Nanobody design against a polyhydroxyalkanoic acid system protein

The target is a polyhydroxyalkanoic acid system protein from Novosphingobium. Its binding site is mostly helix and loop, with many hydrophobic side chains among polar and charged ones.

Target sequence: MDIAIPHSLGRVEAKRRIEVGLPKLAAHIPGGGSLASEWAGDYVLNMTITALGSRIPVSLTIEEDRLSGSLEVPALMRMMQGQVAEFVKLSAGKMLDKP

Starting nanobody sequence: EVQLVESGGGLVQPGGSLTLSCAASGFIFSIKFIAWYRQAPGKKRELVAGISGGGSTDYMDSVKGRFTISRDNAKNSVYLQMNSLRAEDTAVYYCATIKITVSTPDFPHLYLLWGQGTLVTVSS

Folding the sequences together gives this model.
Amino acid sequence: MDIAIPHSLGRVEAKRRIEVGLPKLAAHIPGGGSLASEWAGDYVLNMTITALGSRIPVSLTIEEDRLSGSLEVPALMRMMQGQVAEFVKLSAGKMLDKP
Amino acid sequence: EVQLVESGGGLVQPGGSLTLSCAASGFIFSIKFIAWYRQAPGKKRELVAGISGGGSTDYMDSVKGRFTISRDNAKNSVYLQMNSLRAEDTAVYYCATIKITVSTPDFPHLYLLWGQGTLVTVSS
């Protein structure tokens, strides 16, 4: 499943805002969820959201004018992929909005 | 606020059938996803079946063809029809939904809301 979040920050500033926001995001998955993340390159962020009894891999690429990404939702969890995608979109939007 | 209440559990013989119900109260029945989970003694809770707001369904492999999830929006209820039951289906069954809350200026929260559970025992 693919996501895209437009921004006008440029990749360097977008990355900086995401780096500031990532440690805070983990505290916002209270229903037994968790988040782990690592940079797979200067502008590629790999995350694993553990929620809903499952691990959900998320890959985000920081581009000059957008975040693009994908979720690998297990087949059984396909019914909830829209809600997981919305959570990622809202969270990334909050990060990008904070200078 | 949302509450989920399961019912319909009981003792059945192998090969038997049972229908579980999940009644939702509050304003969540317009939410897009409700699922059944189960937890067998000594095991982790596992996702069994899910249904979207649009009626799309999916199932864990071991229950495909035996279990059917459905919803009745007029009754604010979701059902799990369990056929051809096996001993390994013995578990406490829970219905659950996802809630996303937005708190400005904070990040959204993602969590599961659970019912209290209903016990299904499959035994000769």
């Amino acid at each position: 499943m693919d996501i895209a979040i437009p921004h006008s920050l440029g990749r360097v500033e977008a990355k900086r805002r995401i780096e500031v926001g990532l440690p805070k995001l983990a505290a916002h998955i209270p229903g037994g969820g968790s988040l782990a993340s690592e940079w797979a390159g200067d502008y590629v962020l790999n995350m694993t959201i553990t929620a809903l009894g499952s691990r959900i891999p998320v890959s985000l690429t920081i581009e000059e004018d957008r975040l693009s990404g994908s979720l690998e939702v297990p087949a059984l969890m396909r019914m909830m992929q829209g809600q997981v995608a919305e959570f990622v979109k809202l969270s990334a939007g909050k990060m990008l909005d904070k200078p | 606020e949302v509450q989920l209440v399961e019912s319909g559990g009981g003792l059945v013989q192998p090969g038997g059938s049972l229908t579980l119900s999940c009644a939702a109260s509050g304003f969540i029945f317009s939410i897009k996803f409700i699922a059944w989970y189960r937890q067998a003694p000594g095991k982790k809770r596992e996702l069994v079946a899910g249904i979207s707001g649009g009626g799309s369904t999916d199932y864990m492999d071991s229950v495909k063809g035996r279990f059917t999830i459905s919803r009745d929006n007029a009754k604010n209820s979701v059902y799990l029809q369990m056929n051809s039951l096996r001993a390994e289906d013995t578990a406490v069954y829970y219905c659950a939904t996802i809630k996303i809350t937005v708190s400005t200026p904070d990040f959204p929260h993602l969590y599961l809301l659970w019912g209290q559970g209903t016990l299904v025992t499959v035994s000769s």

The nanobody's CDR3 initially meets target residues including H28, F87 and M95, while its framework, CDR1 and CDR2 cover target L52 and the stretch from L76 to M80. Numbering runs sequentially along each chain, without an antibody scheme. All structures and binding effects here come from computational prediction, not experiment. Each trial alters the baseline, the best design so far.

1. What does D106->E in CDR3 do? Predicted binding is essentially unchanged, and the baseline stays. Glutamate still rests against target H28 but loses aspartate's hydrogen bond to it, suggesting that this bond contributes little.

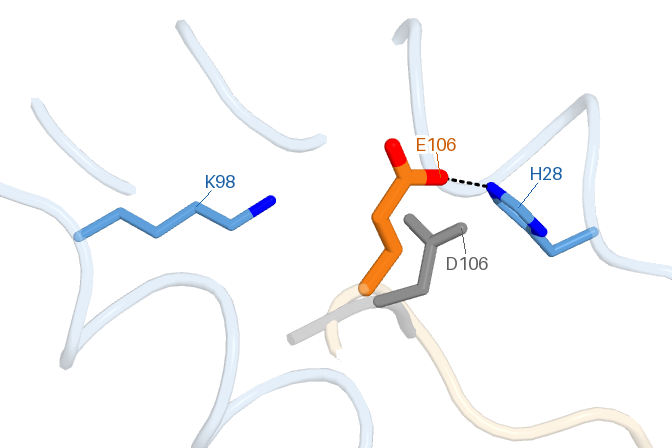
D106->E near target H28 and K98, with the old side chain in gray, the new one in orange and target residues in blue. The close-ups each come from a single predicted structure, whose polar contacts are dashed; the text follows the consensus of the predictions, so the two can differ.

2. How does P108->N + H109->L in CDR3 fare? The calculation disfavors it. Proline lay against target F87, L90 and S91, and histidine against H28 and P30. The variant cannot be placed reliably, so its contacts are unknown. Losing proline's rigidity may matter, but neither substitution is tested alone.

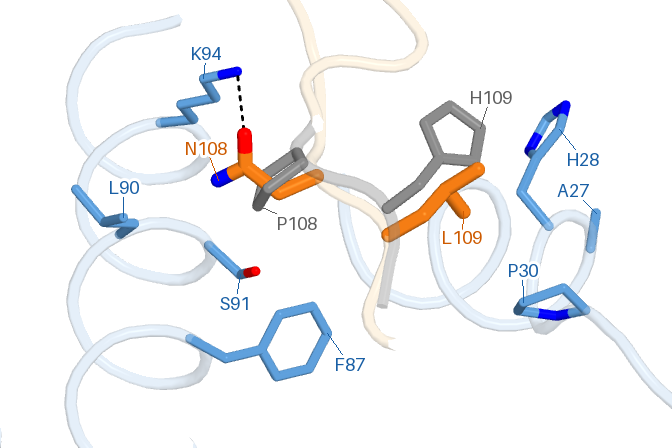
P108->N + H109->L near target H28, P30, F87, L90 and S91.

3. What follows from D58->W in CDR2? The nanobody is less likely to bind, by the model. Aspartate touched target L76 and M79 and formed a salt bridge with R78. Tryptophan may be too bulky here, though there is no dependable bound structure to confirm it.

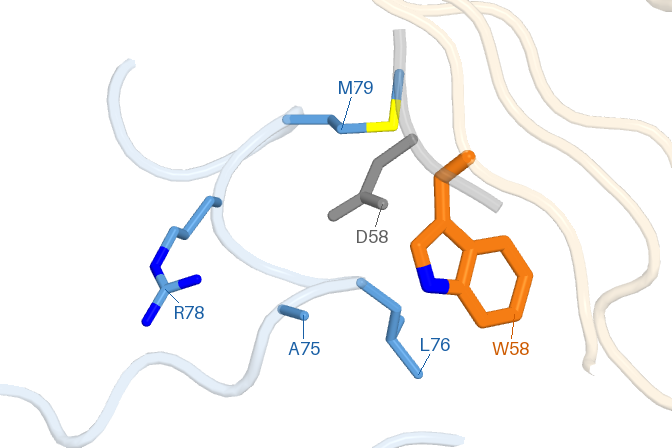
D58->W beside target L76, R78 and M79.

4. What happens with L112->N in CDR3? Predicted affinity is far higher, and this becomes the baseline. Leucine simply leaned on target L52. Asparagine keeps that contact and hydrogen bonds to the backbones of target G32 and L52, so its amide probably helps by satisfying exposed backbone groups.

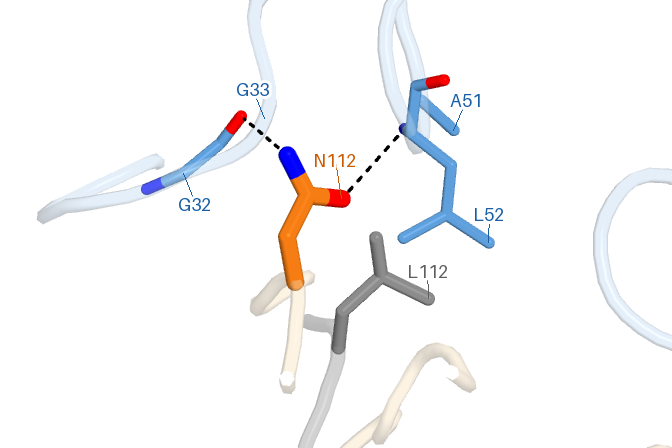
L112->N with target G32, G33, A51 and L52.

5. What is the effect of S56->I + D58->S in CDR2? Predicted binding is improved, and both substitutions are carried forward. Isoleucine grazes target R78 and M79, where serine had no lasting contact. Binder S58 trades the R78 salt bridge for contact with target L76 and a hydrogen bond to its backbone. That closer fit may help, but the credit cannot be divided.

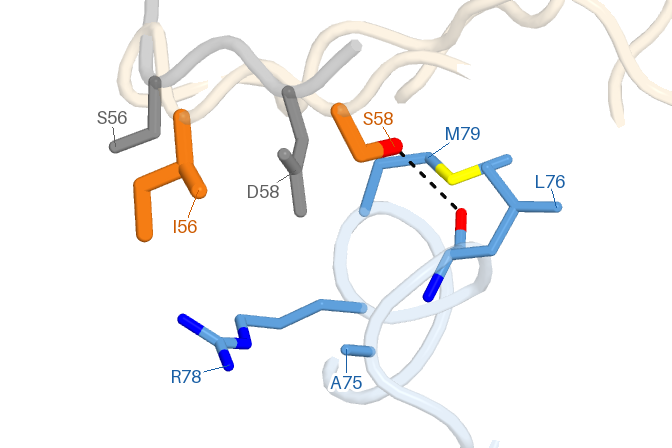
S56->I + D58->S near target L76, R78 and M79.

6. Does D106->G in CDR3 make a difference? It is predicted to be tolerated, without displacing the baseline. Aspartate now forms a salt bridge with target K98, whereas glycine only brushes K94. The charge pair appears dispensable, as solvent-exposed ones often are.

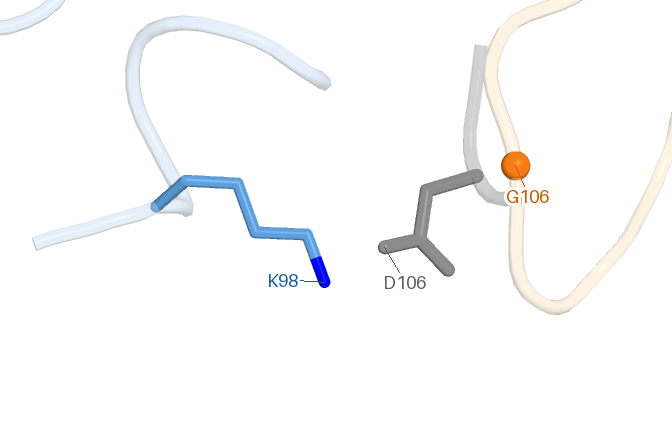
D106->G beside target K98.

7. How does the model judge S58->W in CDR2? Predicted affinity is lower. Tryptophan still touches target L76 but loses serine's hydrogen bond to its backbone. Having now trailed both aspartate and serine, it suggests that this position suits a small polar side chain.

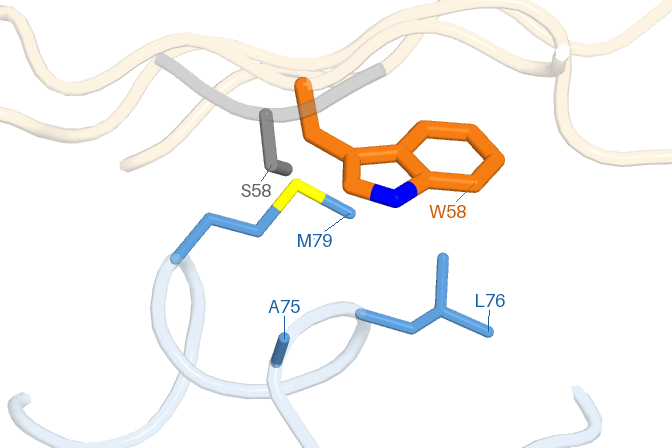
S58->W with target A75, L76 and M79.

8. What comes of F33->T in CDR1? It is predicted to be damaging. Phenylalanine spanned target L52, M79, M80 and Q83. Threonine loses L52 while gaining hydrogen bonds to Q83 and the M79 backbone. These apparently cannot replace a broad ring on a largely hydrophobic patch.

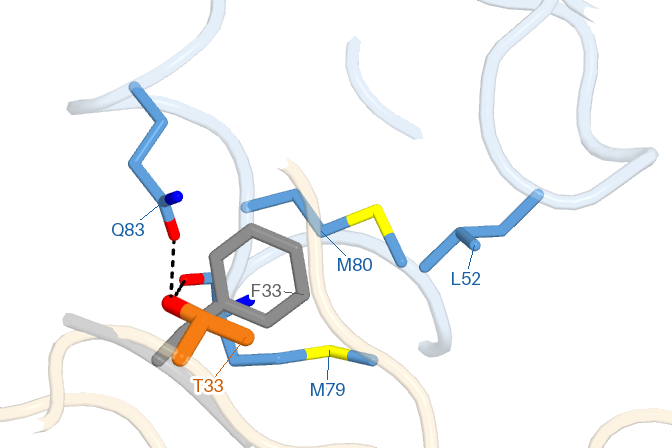
F33->T among target L52, M79, M80 and Q83.

9. What about S52->N + F107->W, in CDR2 and CDR3? Predicted affinity is about the same, so neither is kept. Asparagine meets target M79 as serine did. Tryptophan retains target K24, K94 and M95 and exchanges K98 for G21 and H28, so this surface seems to accept either aromatic ring.

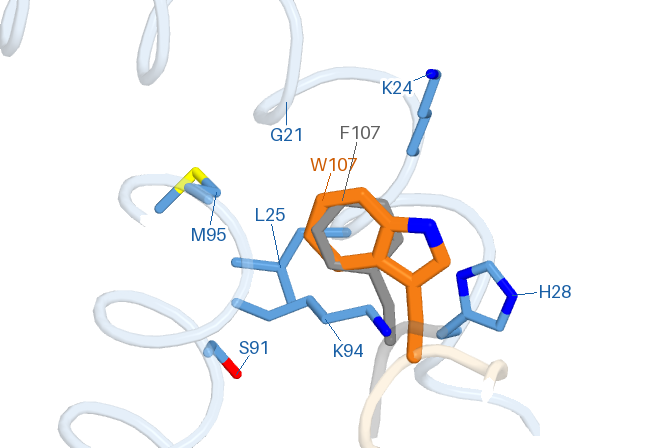
F107->W near target G21, K24, H28, K94 and M95.

10. Where does F33->T + F107->W lead? Predicted binding is reduced. Tryptophan makes the same contacts as in trial 9, while threonine keeps only target M79 of phenylalanine's partners. F33->T is the likelier cause, since it is also disfavored alone.

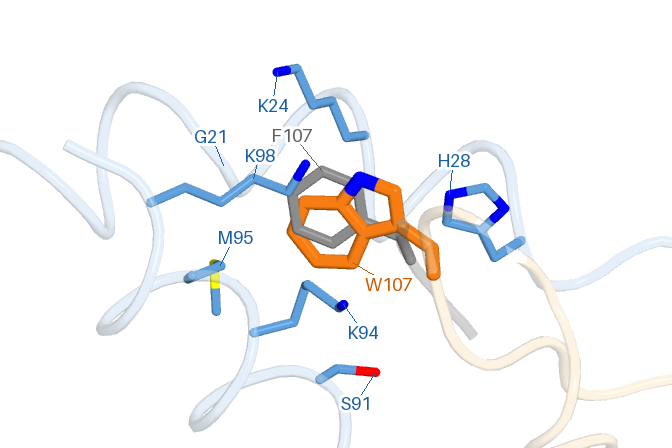
F107->W with target K24, H28, K94, M95 and K98.

11. Does S103->T in CDR3 shift the prediction? The design is about as likely to bind, by the model, and the baseline stands. Neither residue holds a consistent contact with the target, so the added methyl group presumably has little to act on.

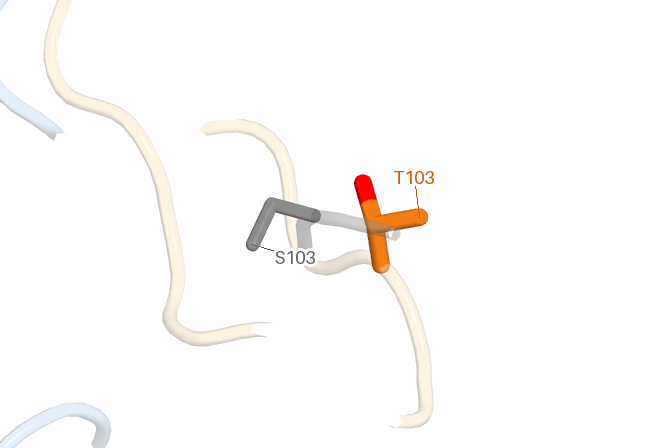
S103->T, with no target residue close enough to draw.

12. How does P105->D in CDR3 compare? Predicted binding is effectively unchanged, and the substitution is set aside. Neither proline nor aspartate settles against the target. Neighboring binder residues gain hydrogen bonds to target K94 and H28, without evident benefit.

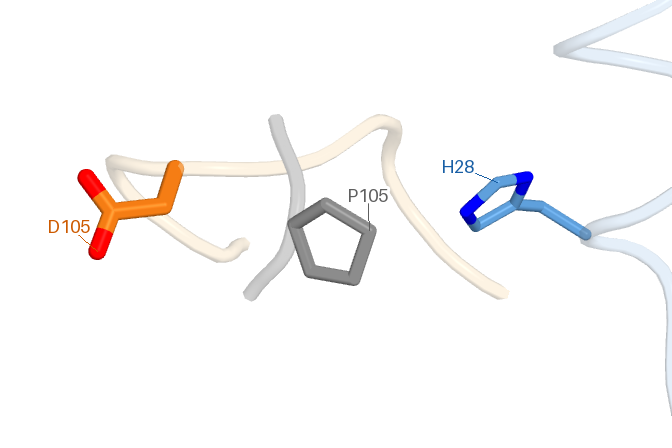
P105->D near target H28.

13. What results from S52->D + Y111->V, in CDR2 and CDR3? The pair is predicted to be tolerated but is not adopted. Aspartate preserves the contact with target M79, and valine the one with P30. Touching that proline apparently does not require tyrosine's large ring.

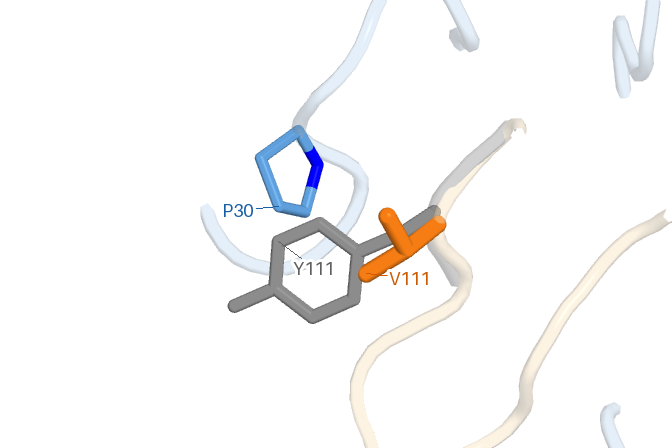
Y111->V beside target P30.

14. What does A96->V, at the base of CDR3, bring? It is disfavored by the calculation. Both residues contact target L52, but with valine, binder S58 loses its packing against target L76 and binder I98 reaches M80. The branched side chain may be nudging the interface out of position.

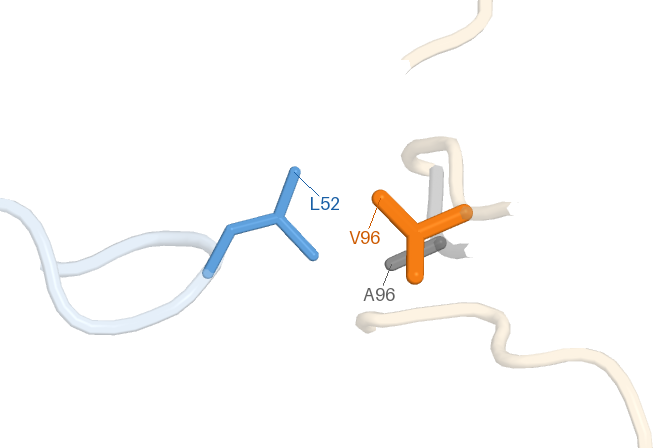
A96->V next to target L52.

15. How does K32->Y + G50->V, in CDR1 and CDR2, turn out? Predicted affinity is lower. Tyrosine, like lysine, only skims target Q83. Valine presses on target M79, which glycine scarcely reached, while binder L47 loses M79 and binder S58 loses its hold on L76. Crowding is plausible, though neither substitution is isolated.

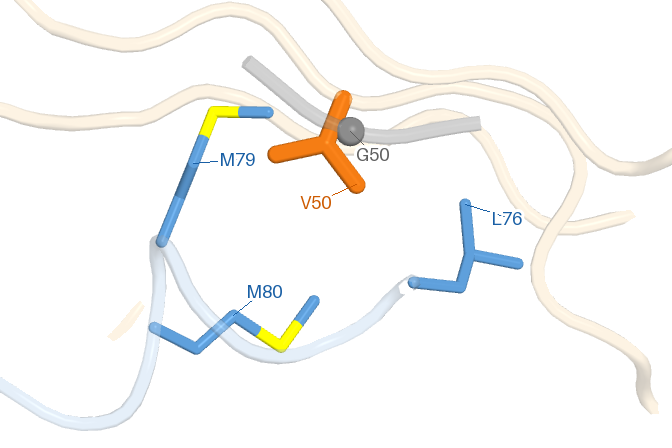
G50->V near target L76, M79 and M80.

16. What changes with I51->L + I98->N, in CDR2 and CDR3? Predicted binding is reduced. Position 51 remains marginal to target M79. Asparagine keeps isoleucine's contacts with target L52 and Q83, and its backbone bonds to Q83. Elsewhere, binder S52 and S58 lose packing against target M79 and L76, but the contacts do not clearly explain the result.

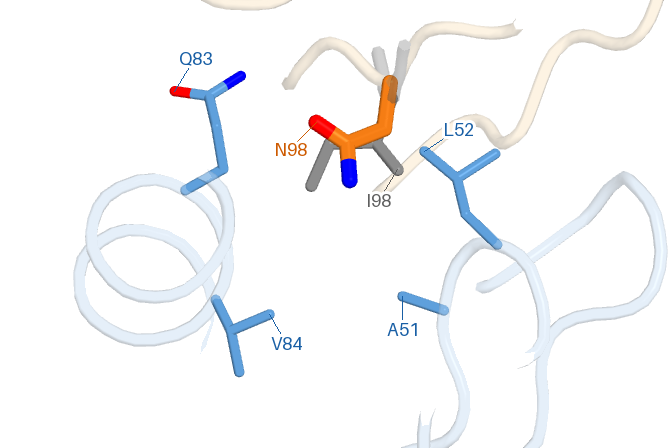
I98->N with target A51, L52, Q83 and V84.

The best design overall comes from trial 5 and carries S56->I + D58->S + L112->N. Its predicted affinity is far higher than the starting nanobody's, with moderate confidence in the modelled interface.

Final nanobody sequence: EVQLVESGGGLVQPGGSLTLSCAASGFIFSIKFIAWYRQAPGKKRELVAGISGGGITSYMDSVKGRFTISRDNAKNSVYLQMNSLRAEDTAVYYCATIKITVSTPDFPHLYNLWGQGTLVTVSS

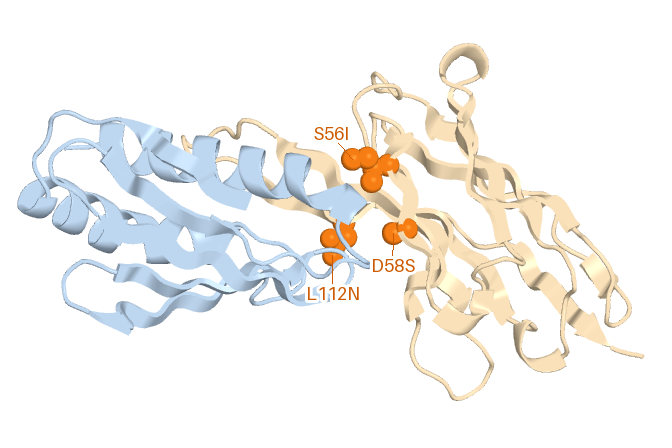
The final complex, with the target pale blue, the binder pale orange and side chains that differ from the start as orange spheres.

The predictions favor a binder that covers this target's hydrophobic patches and offers compact polar side chains to its exposed backbone. Asparagine at binder position 112, bonded to the target L52 backbone, has the clearest support. Serine at 58, bonded to the target L76 backbone, is favored together with isoleucine at 56. Position 33 appears to need a broad hydrophobic side chain over target L52, M79 and M80, while 107 accepts phenylalanine or tryptophan near target K24 and M95. Binder I100, P108 and L110 cover target F87, though none is tested alone.

Binder positions 52, 103, 105, 106 and 111 tolerate the substitutions tried, without predicted gain. The calculations argue against tryptophan at 58, threonine at 33 and valine at 96, and against the pairs P108->N + H109->L, K32->Y + G50->V and I51->L + I98->N. New hydrogen bonds appear most useful where they leave the existing hydrophobic packing intact.